The surface of Immunity protein 53 covered by this antibody Fv combined β-strands and neighbouring loops, with tryptophans set among charged residues and glycines. All structures and binding effects described here were model predictions, and experiments might show otherwise.

Target sequence: MTTEFWIEKGWGESVDNATIEDTNVAIEEIIKISKEHGTFWVGHNDKEYVLEIHKDLDLFLIYGENQDKKIQTKFVNWDECRHFLEMYFSKDFLGLKEQIKLKAFSNS

Starting antibody: VH: QVQLVQSGAEVKKPGASVKVSCKAFGYTFTDEVIHWVRQAPGQGLEWVGWIRLSSGSTRYAQKFQGRVTMTRDTSISTAYMELSRLRSDDTAVYYCARRDDKEGFPFDSWGQGTMVTVSS VL: DIQMTQSPSSVSASVGDRVTIACQASQYYSSYVNWYQQRPGKAPQLLIYKDDELESGVPSRFSGSGSGTDFTLTINSLQPEDFATYYCQQNANRRTTFGGGTKLEIK

This is the structural model for those sequences.
């Protein structure tokens, strides 16, 4: 199956043609990894948006023509992380950006 | 053991383009990631970008975005890097390297390097 | 982007000495660190991956260690062939970063 998405895991695996189901595998793995290497990234072959997801529940959206812009929030559990990932795989990048900003504002 | 053999040295004028090739021996070019790394005389290693050979997907360092193009021809097991609008500070040895998909994504095989000299 | 700050930039040592080279990542959640050796006029060669795993054929006098943002390469009992330049490297978000290098010279 060919998709437009990829996953890169800080603990040493790269997944091309990634699906949303592959992110469930990444989540199960990151729970067991030490914090030092507990990050994975989800991206698109042609779009600038990248989600950066941390074991300690920080989430970043990287964007911009040079991927030089970054917004962040903290999710409360891995089910909330899956919600952000569902938006990503639906290519709802503007909605994703708005939800991250809204959640970050509410937490401040 | 995988061998990566690169094209020969190039001398270019500012404003020109250069295309360096990297041919793989010892395996069939299928689902590998080839990185390009350059090294100016007396300087350290600088990452340029990568290409996935199966799909042609690429990623470029921000510094080179808009000036570099990476391509491949899997029928002859060859990857290419083209750098345009050359400047004197692009003078460097350009290496290709294969990424191993094990922990840390190390570059386990390197080409011999291609010297590109840009002078007026 | 993650920056890799490598120190020292050069070191003079004698055959038989113990040398330690440091590499510091700019972010706490870095991927694994790899180390490369580059002899004069040659391409780099993989030495260590996954912070501390020796690549096949690498002598046991080489070792890697580290956690968090601080990583080291140690060479016990230097040999003449070890006088070279050493680079650390990491990969994150499908981008690669090398340290600035450490040139190891004979005293």
């Amino acid at each position: 199956m060919t998709t437009e998405f990829w996953i890169e895991k800080g603990w040493g695996e790269s997944v091309d043609n990634a699906t949303i189901e592959d992110t469930n595998v990444a989540i199960e793995e990151i729970i067991k990894i030490s914090k030092e290497h507990g990050t994975f990234w989800v991206g698109h072959n042609d779009k600038e948006y990248v989600l950066e997801i941390h074991k300690d529940l920080d989430l970043f959206l990287i964007y911009g023509e040079n991927q030089d812009k970054k917004i962040q929030t903290k999710f409360v559990n891995w089910d909330e992380c899956r919600h952000f990932l569902e938006m990503y795989f639906s290519k709802d990048f503007l909605g994703l950006k708005e939800q991250i900003k809204l959640k970050a504002f509410s937490n401040s | 053991q995988v061998q990566l053999v690169q094209s020969g040295a190039e001398v270019k004028k500012p404003g020109a383009s250069v295309k360096v090739s990297c041919k793989a021996f010892g395996y069939t070019f299928t689902d590998e990631v080839i990185h390009w790394v350059r090294q100016a005389p007396g300087q350290g290693l600088e990452w340029v970008g990568w290409i996935r050979l199966s799909s042609g997907s690429t990623r470029y360092a921000q510094k080179f975005q808009g000036r570099v193009t990476m391509t491949r021809d899997t029928s002859i097991s060859t990857a290419y890097m083209e750098l345009s609008r050359l400047r004197s500070d692009d003078t460097a040895v350009y290496y290709c390297a294969r990424r191993d998909d094990k922990e840390g994504f190390p570059f386990d095989s390197w080409g011999q390097g291609t010297m590109v000299t840009v002078s007026s | 982007d993650i920056q890799m700050t490598q120190s020292p930039s050069s070191v003079s040592a004698s055959v038989g000495d113990r040398v330690t080279i440091a590499c510091q990542a700019s972010q706490y959640y870095s991927s694994y660190v790899n180390w490369y050796q580059q002899r004069p006029g040659k391409a780099p060669q993989l030495l260590i991956y996954k912070d501390d795993e020796l690549e096949s054929g690498v002598p046991s006098r080489f070792s890697g260690s580290g956690s968090g943002t601080d990583f080291t390469l140690t060479i016990n009992s230097l040999q003449p062939e070890d006088f070279a330049t050493y680079y650390c490297q990491q990969n994150a978000n499908r981008r690669t970063t090398f340290g600035g290098g450490t040139k190891l010279e004979i005293k």

Residues were numbered sequentially along each chain, without an antibody numbering scheme. The starting antibody served as the first lead.

Light-chain p.Ala92Ser made the antibody much less sticky toward the target in the prediction. Ala92, in CDR-L3, had rested against target Trp41, whereas the variant could not be placed reliably. A hydroxyl probably suited that aromatic surface less than a plain methyl group did.

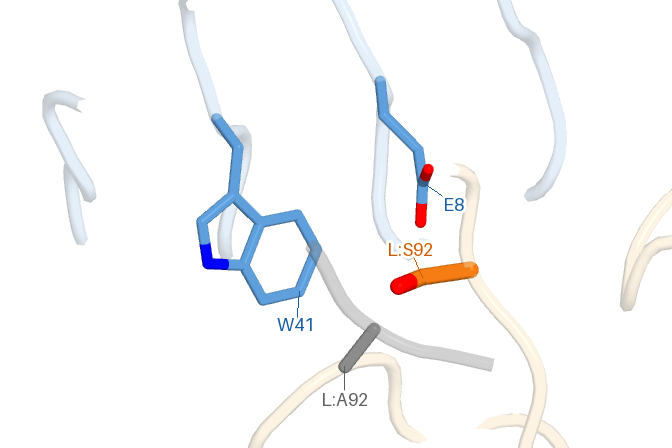
Light-chain p.Ala92Ser near target Glu8 and Trp41, with the old side chain gray, the new one orange and target residues blue. Only one of the repeated predictions is pictured each time, with dashes for its possible hydrogen bonds; the discussion ignores those that don't recur across predictions.

Checked in silico, heavy-chain p.Arg99Ser with light-chain p.Tyr32His looked like a severe downgrade. Arg99 in CDR-H3 had only grazed target Ser14, while Tyr32 in CDR-L1 had lain against target Trp11 and His37. No dependable complex emerged, and this variant could not separate the two effects.

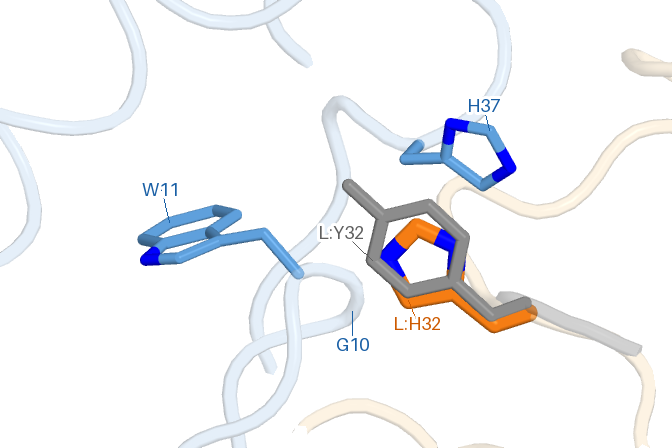
Light-chain p.Tyr32His from the paired variant, overlaid near target Gly10, Trp11 and His37.

Light-chain p.Tyr32His alone greatly weakened predicted binding. The pose was again uncertain, so this substitution was sufficient for a large loss. The smaller, more polar imidazole presumably covered target Trp11 and His37 less well than tyrosine had.

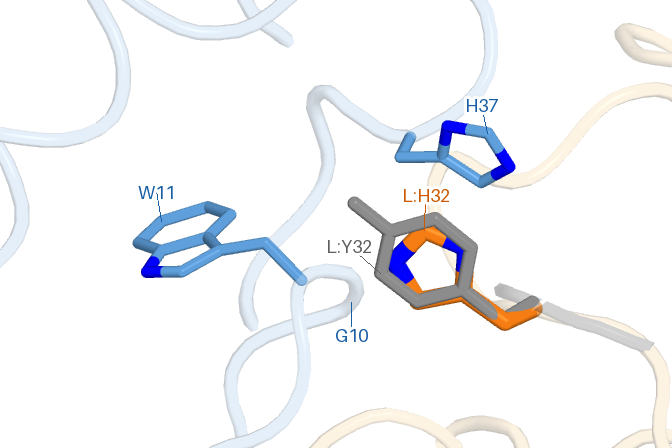
Light-chain p.Tyr32His alone, overlaid near target Gly10, Trp11 and His37.

When light-chain p.Ala92Glu was introduced into the current lead, modelled binding declined steeply. Alanine's contact with target Trp41 gave way to an unresolved interface. Glutamate added bulk and a negative charge, both probably unwelcome near target Glu8 and Glu52.

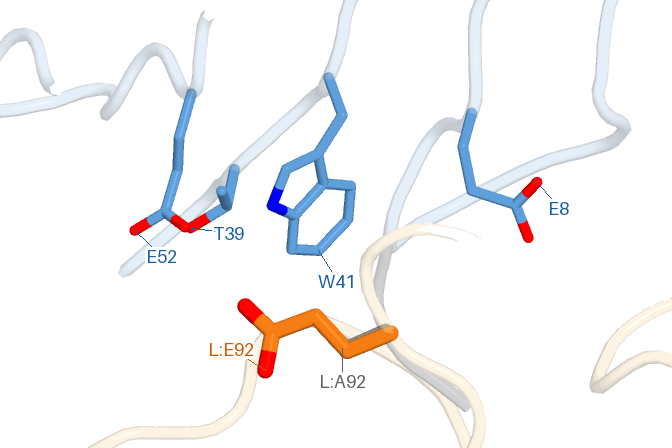
Light-chain p.Ala92Glu among target Glu8, Thr39, Trp41 and Glu52.

With heavy-chain p.Arg52His, p.Arg59Asn and p.Asp101Thr plus light-chain p.Asn93Glu, computed affinity worsened sharply. Arg52 had formed a salt bridge with target Asp16, and Asn93 had touched target Trp41 and made a backbone hydrogen bond to Glu8; Arg59 and Asp101 had been peripheral. Moving toward negative charge may have hurt against this acidic patch, but no reliable pose emerged and no substitution could be singled out.

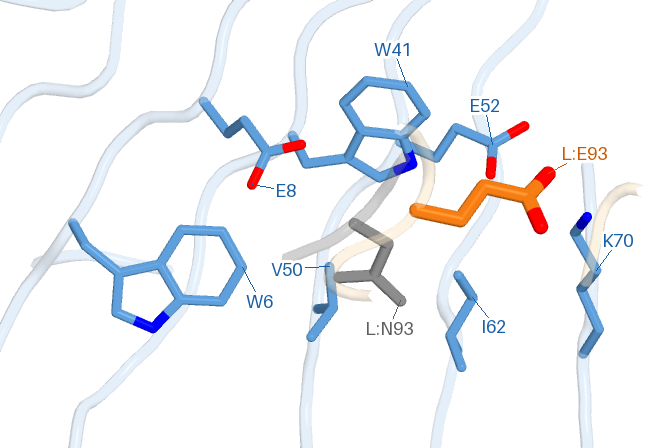
Light-chain p.Asn93Glu overlaid near target Glu8, Trp41, Val50 and Glu52.

After light-chain p.Arg94Glu, the interface was predicted to be far less stable. Arg94 in CDR-L3 had leaned on target Trp6, paired with Glu8 and Asp16, and hydrogen-bonded to Ser14. The variant found no convincing pose, plausibly because charge reversal turned attraction into repulsion.

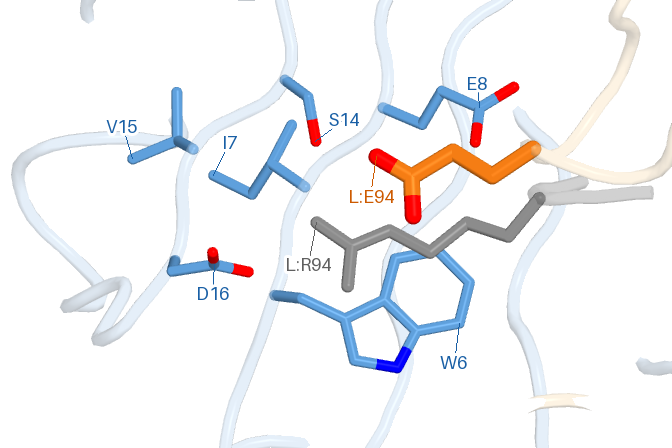
Light-chain p.Arg94Glu overlaid near target Trp6, Glu8, Ser14 and Asp16.

Heavy-chain p.Arg52Lys and p.Ser57Asn, both in CDR-H2, rendered the modelled antibody stickier and were carried forward. Lys52 kept the salt bridge to target Asp16 without arginine's packing, while Asn57, like serine, only brushed target Asn45. Heavy-chain Asp31 no longer sat close to target Asp16, which may have eased repulsion.

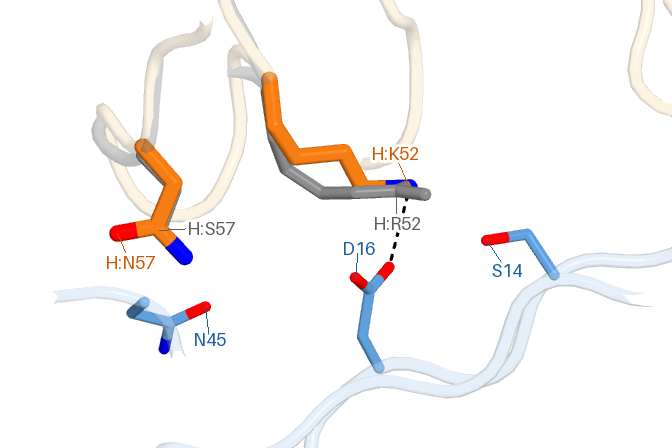
Heavy-chain p.Arg52Lys and p.Ser57Asn with target Ser14, Asp16 and Asn45.

In silico, heavy-chain p.Pro106Ala looked like an upgrade, and it joined the current lead. Neither residue at this CDR-H3 position touched the target consistently, and light-chain Arg94 lost its packing against target Glu8 and its hydrogen bond to Ser14. The contacts did not explain the gain.

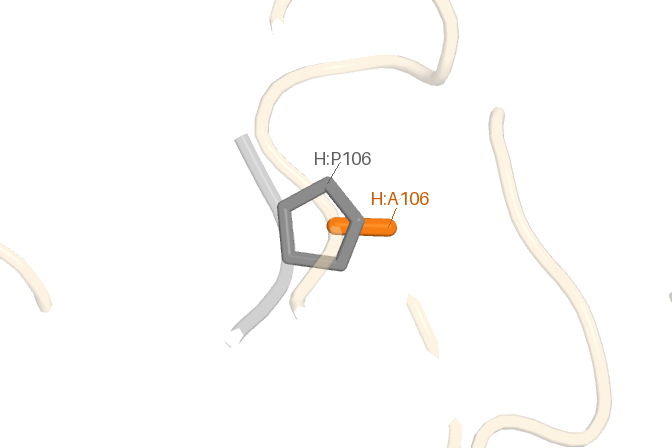
Heavy-chain p.Pro106Ala, with no target residue near enough to draw.

Light-chain p.Gln27Phe with p.Arg94His greatly weakened expected binding. Phe27 could not reproduce glutamine's hydrogen bond to target Lys70. His94 kept contact with target Trp6 and the backbone hydrogen bond to Glu8, but lost the salt bridge to Asp16. Either polar loss could have mattered.

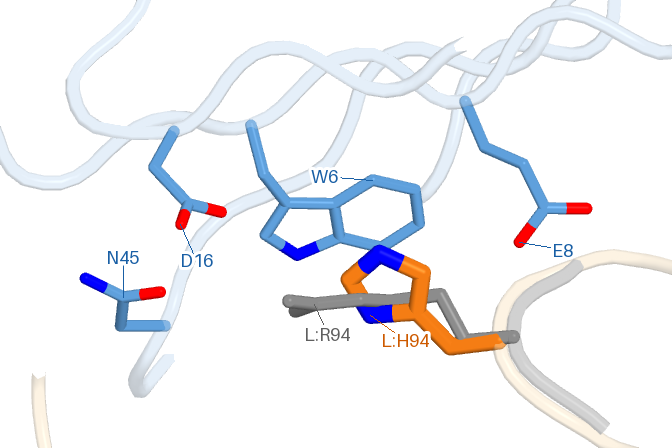
Light-chain p.Arg94His with target Trp6, Glu8 and Asp16.

When light-chain p.Tyr29Thr, p.Ser31Thr, p.Tyr32Phe and p.Asn91His were introduced, predicted binding improved, and this variant became the current lead. Thr29 kept a backbone hydrogen bond to target Thr39 but shed tyrosine's packing. Thr31 settled against target Trp41, which serine had scarcely reached, and Phe32 preserved contact with target Trp11 and Lys35. His91 hydrogen-bonded to target Glu8, where asparagine had made no lasting contact. The new interactions may have outweighed the lost packing, but credit belonged to the set.

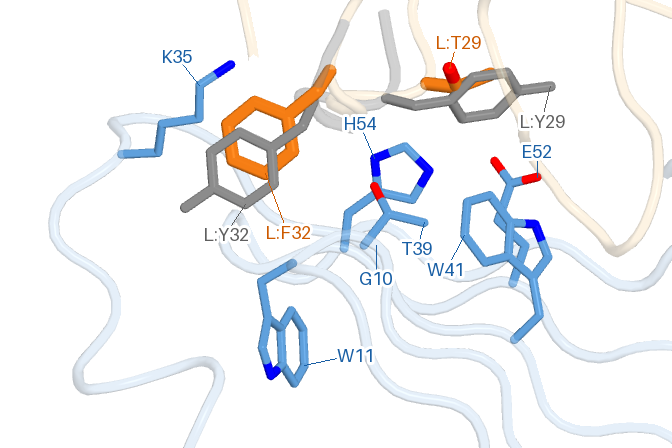
Light-chain p.Tyr29Thr and p.Tyr32Phe with target Trp11, Lys35, Thr39 and Trp41.

With heavy-chain p.Asn57Ser and light-chain p.Thr29Val, p.Phe32Tyr and p.Ala92Asn, computed affinity worsened drastically. Val29 lost the backbone hydrogen bond to target Thr39, and Tyr32 retained target Lys35 but left Trp11. Asn92 still met target Trp41, and Ser57 gave up only a glancing contact. A loosened CDR-L1 was one possible cause, and a polar residue at position 92 was another.

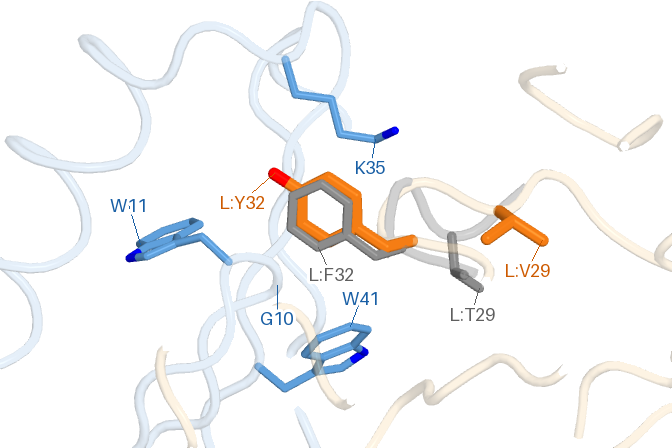
Light-chain p.Phe32Tyr and p.Thr29Val with target Trp11, Lys35 and Trp41.

The modelled interface after light-chain p.Phe32Trp was more stable, and the substitution was kept. Phenylalanine had contacted target Trp11 and Lys35; the larger indole also reached Gly10, Ile33, His37 and Gly38, apparently filling the space between these loops better. Heavy-chain Arg99 gained a salt bridge to target Glu8, and a backbone bond from heavy-chain Gly104 to target Gly10 replaced one from heavy-chain Lys102 to target Gly12. The gain came despite heavy-chain Asp31 approaching target Glu13.

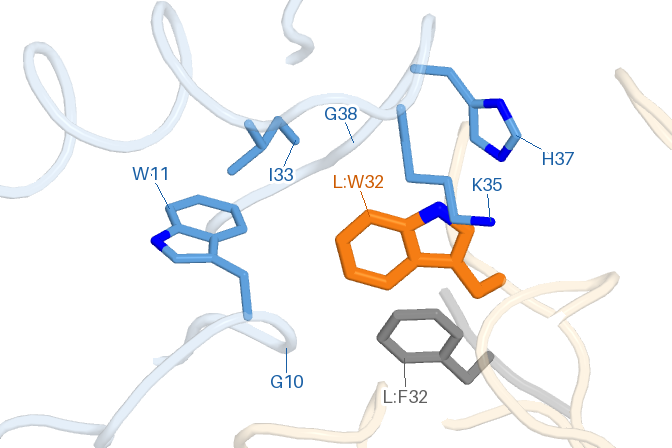
Light-chain p.Phe32Trp among target Gly10, Trp11, Ile33, Lys35, His37 and Gly38.

Light-chain p.Asn93Lys was predicted to leave the antibody far less sticky. Asn93 had nestled against target Trp41 and Val50 and hydrogen-bonded to Gln67. Lysine kept only Trp41 of these, adding a backbone hydrogen bond to target Glu8. The pose shifted, and the bonds from heavy-chain Arg99 and Gly104 disappeared, suggesting that a long, charged side chain fitted poorly here.

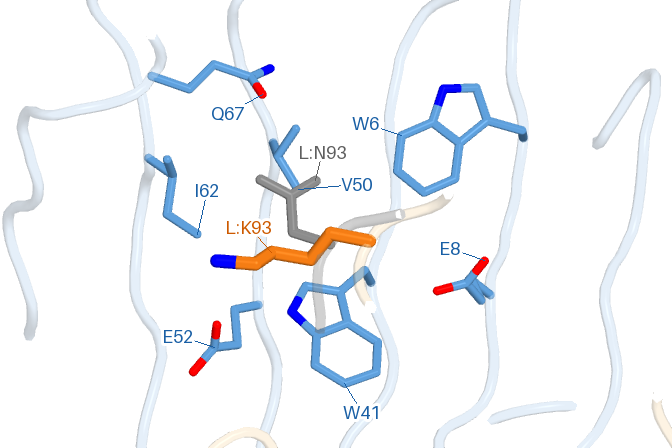
Light-chain p.Asn93Lys with target Glu8, Trp41, Val50 and Gln67.

Assessed computationally, heavy-chain p.Gly104Trp with light-chain p.Ser30Asn looked like a downgrade. Trp104 reached target Ser14 and Asp16 but forfeited glycine's backbone bond to Gly10. Asn30 traded hydrogen bonding with target Thr39 for bonding with Gly38, and heavy-chain Arg99 lost its salt bridge. The added packing apparently did not compensate.

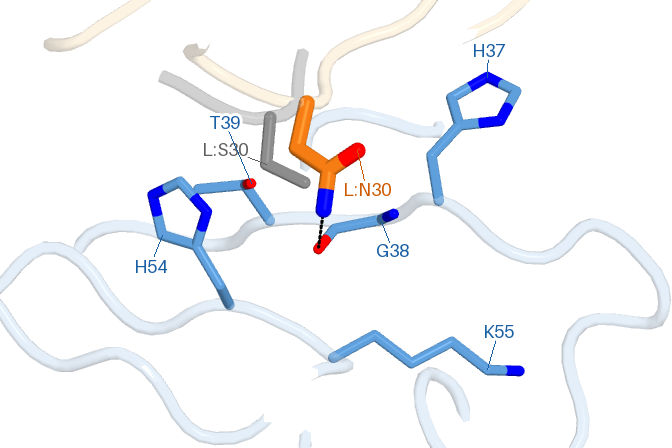
Light-chain p.Ser30Asn with target His37, Gly38, Thr39 and His54.

Heavy-chain p.Lys102Tyr with light-chain p.Trp32Val severely weakened modelled binding. Position 102 moved its contact from target Gly12 to Glu13, while Val32 offered only a backbone bond to target Gly10 in place of the indole's broad packing. Losing the ring was the likelier cause, although it was not tested alone.

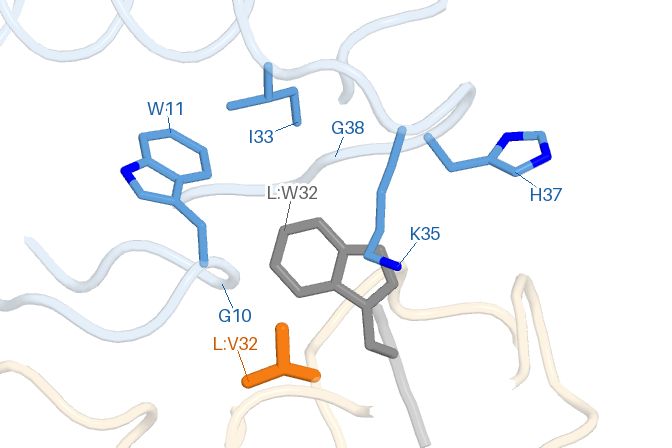
Light-chain p.Trp32Val with target Gly10, Trp11, Lys35 and His37.

When heavy-chain p.Lys52Tyr was introduced into the current lead, predicted binding declined sharply. The salt bridge to target Asp16 vanished, and tyrosine lay against target Gly12 and Glu13 in a different pose. A positive charge here probably helped orient the antibody.

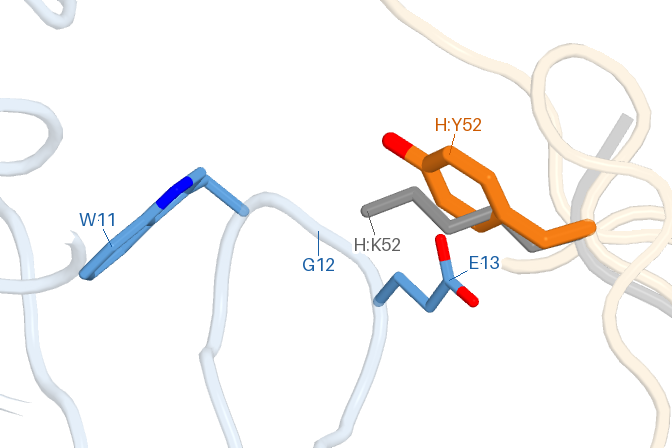
Heavy-chain p.Lys52Tyr near target Trp11, Gly12 and Glu13, with the earlier antibody overlaid.

With heavy-chain p.Glu32Asp and light-chain p.Thr29Tyr, p.Thr31Ser and p.His91Arg, expected affinity worsened greatly. Tyr29 packed more widely than threonine, and Arg91 replaced a hydrogen bond to target Glu8 with a salt bridge. However, Ser31 lost its hold on target His37 and most of its contact with Trp41, while heavy-chain position 32 remained uninvolved. The pose shifted and heavy-chain Arg99 lost target Glu8, perhaps through competition with Arg91.

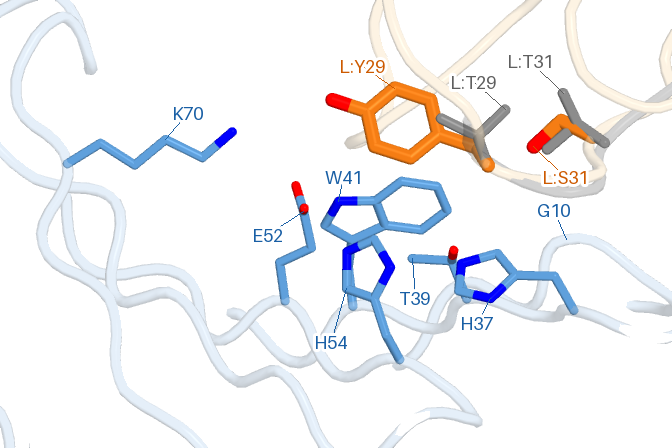
Light-chain p.Thr29Tyr and p.Thr31Ser near target His37, Thr39, Trp41 and Glu52, with the earlier antibody overlaid.

The best design overall carried heavy-chain p.Arg52Lys, p.Ser57Asn and p.Pro106Ala with light-chain p.Tyr29Thr, p.Ser31Thr, p.Tyr32Trp and p.Asn91His. It was predicted to bind far better than the starting antibody, through a confidently modelled interface.

Final antibody: VH: QVQLVQSGAEVKKPGASVKVSCKAFGYTFTDEVIHWVRQAPGQGLEWVGWIKLSSGNTRYAQKFQGRVTMTRDTSISTAYMELSRLRSDDTAVYYCARRDDKEGFAFDSWGQGTMVTVSS VL: DIQMTQSPSSVSASVGDRVTIACQASQYTSTWVNWYQQRPGKAPQLLIYKDDELESGVPSRFSGSGSGTDFTLTINSLQPEDFATYYCQQHANRRTTFGGGTKLEIK

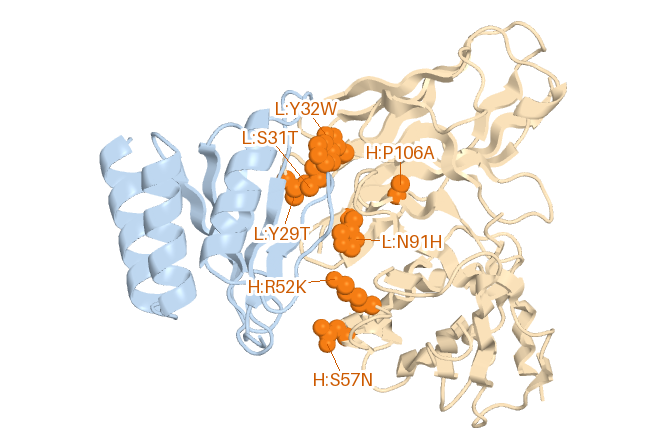
The final complex, with the target pale blue, the antibody pale orange and side chains that differ from the start as orange spheres.

Against this target, the predictions favored a large aromatic residue at light-chain position 32, ideally tryptophan, spanning target Trp11, Lys35 and His37. Beside target Trp41 they favored small, nonpolar light-chain Ala92 and compact, neutral Asn93. Around target Glu8 and Asp16 they favored positive charge, supplied by heavy-chain Lys52 and Arg99 and light-chain Arg94, although Arg94 ended with packing and a backbone bond instead of a salt bridge. Light-chain Thr29, Thr31 and His91 were supported only as a group, while heavy-chain Gly104 and Phe105 provided backbone bonding and aromatic packing at target Gly10. The predictions disfavored histidine at light-chain 32, polar residues at 92, long charged ones at 93, an acid at 94 and loss of the charge at heavy-chain 52, along with local gains that displaced the rest of the interface.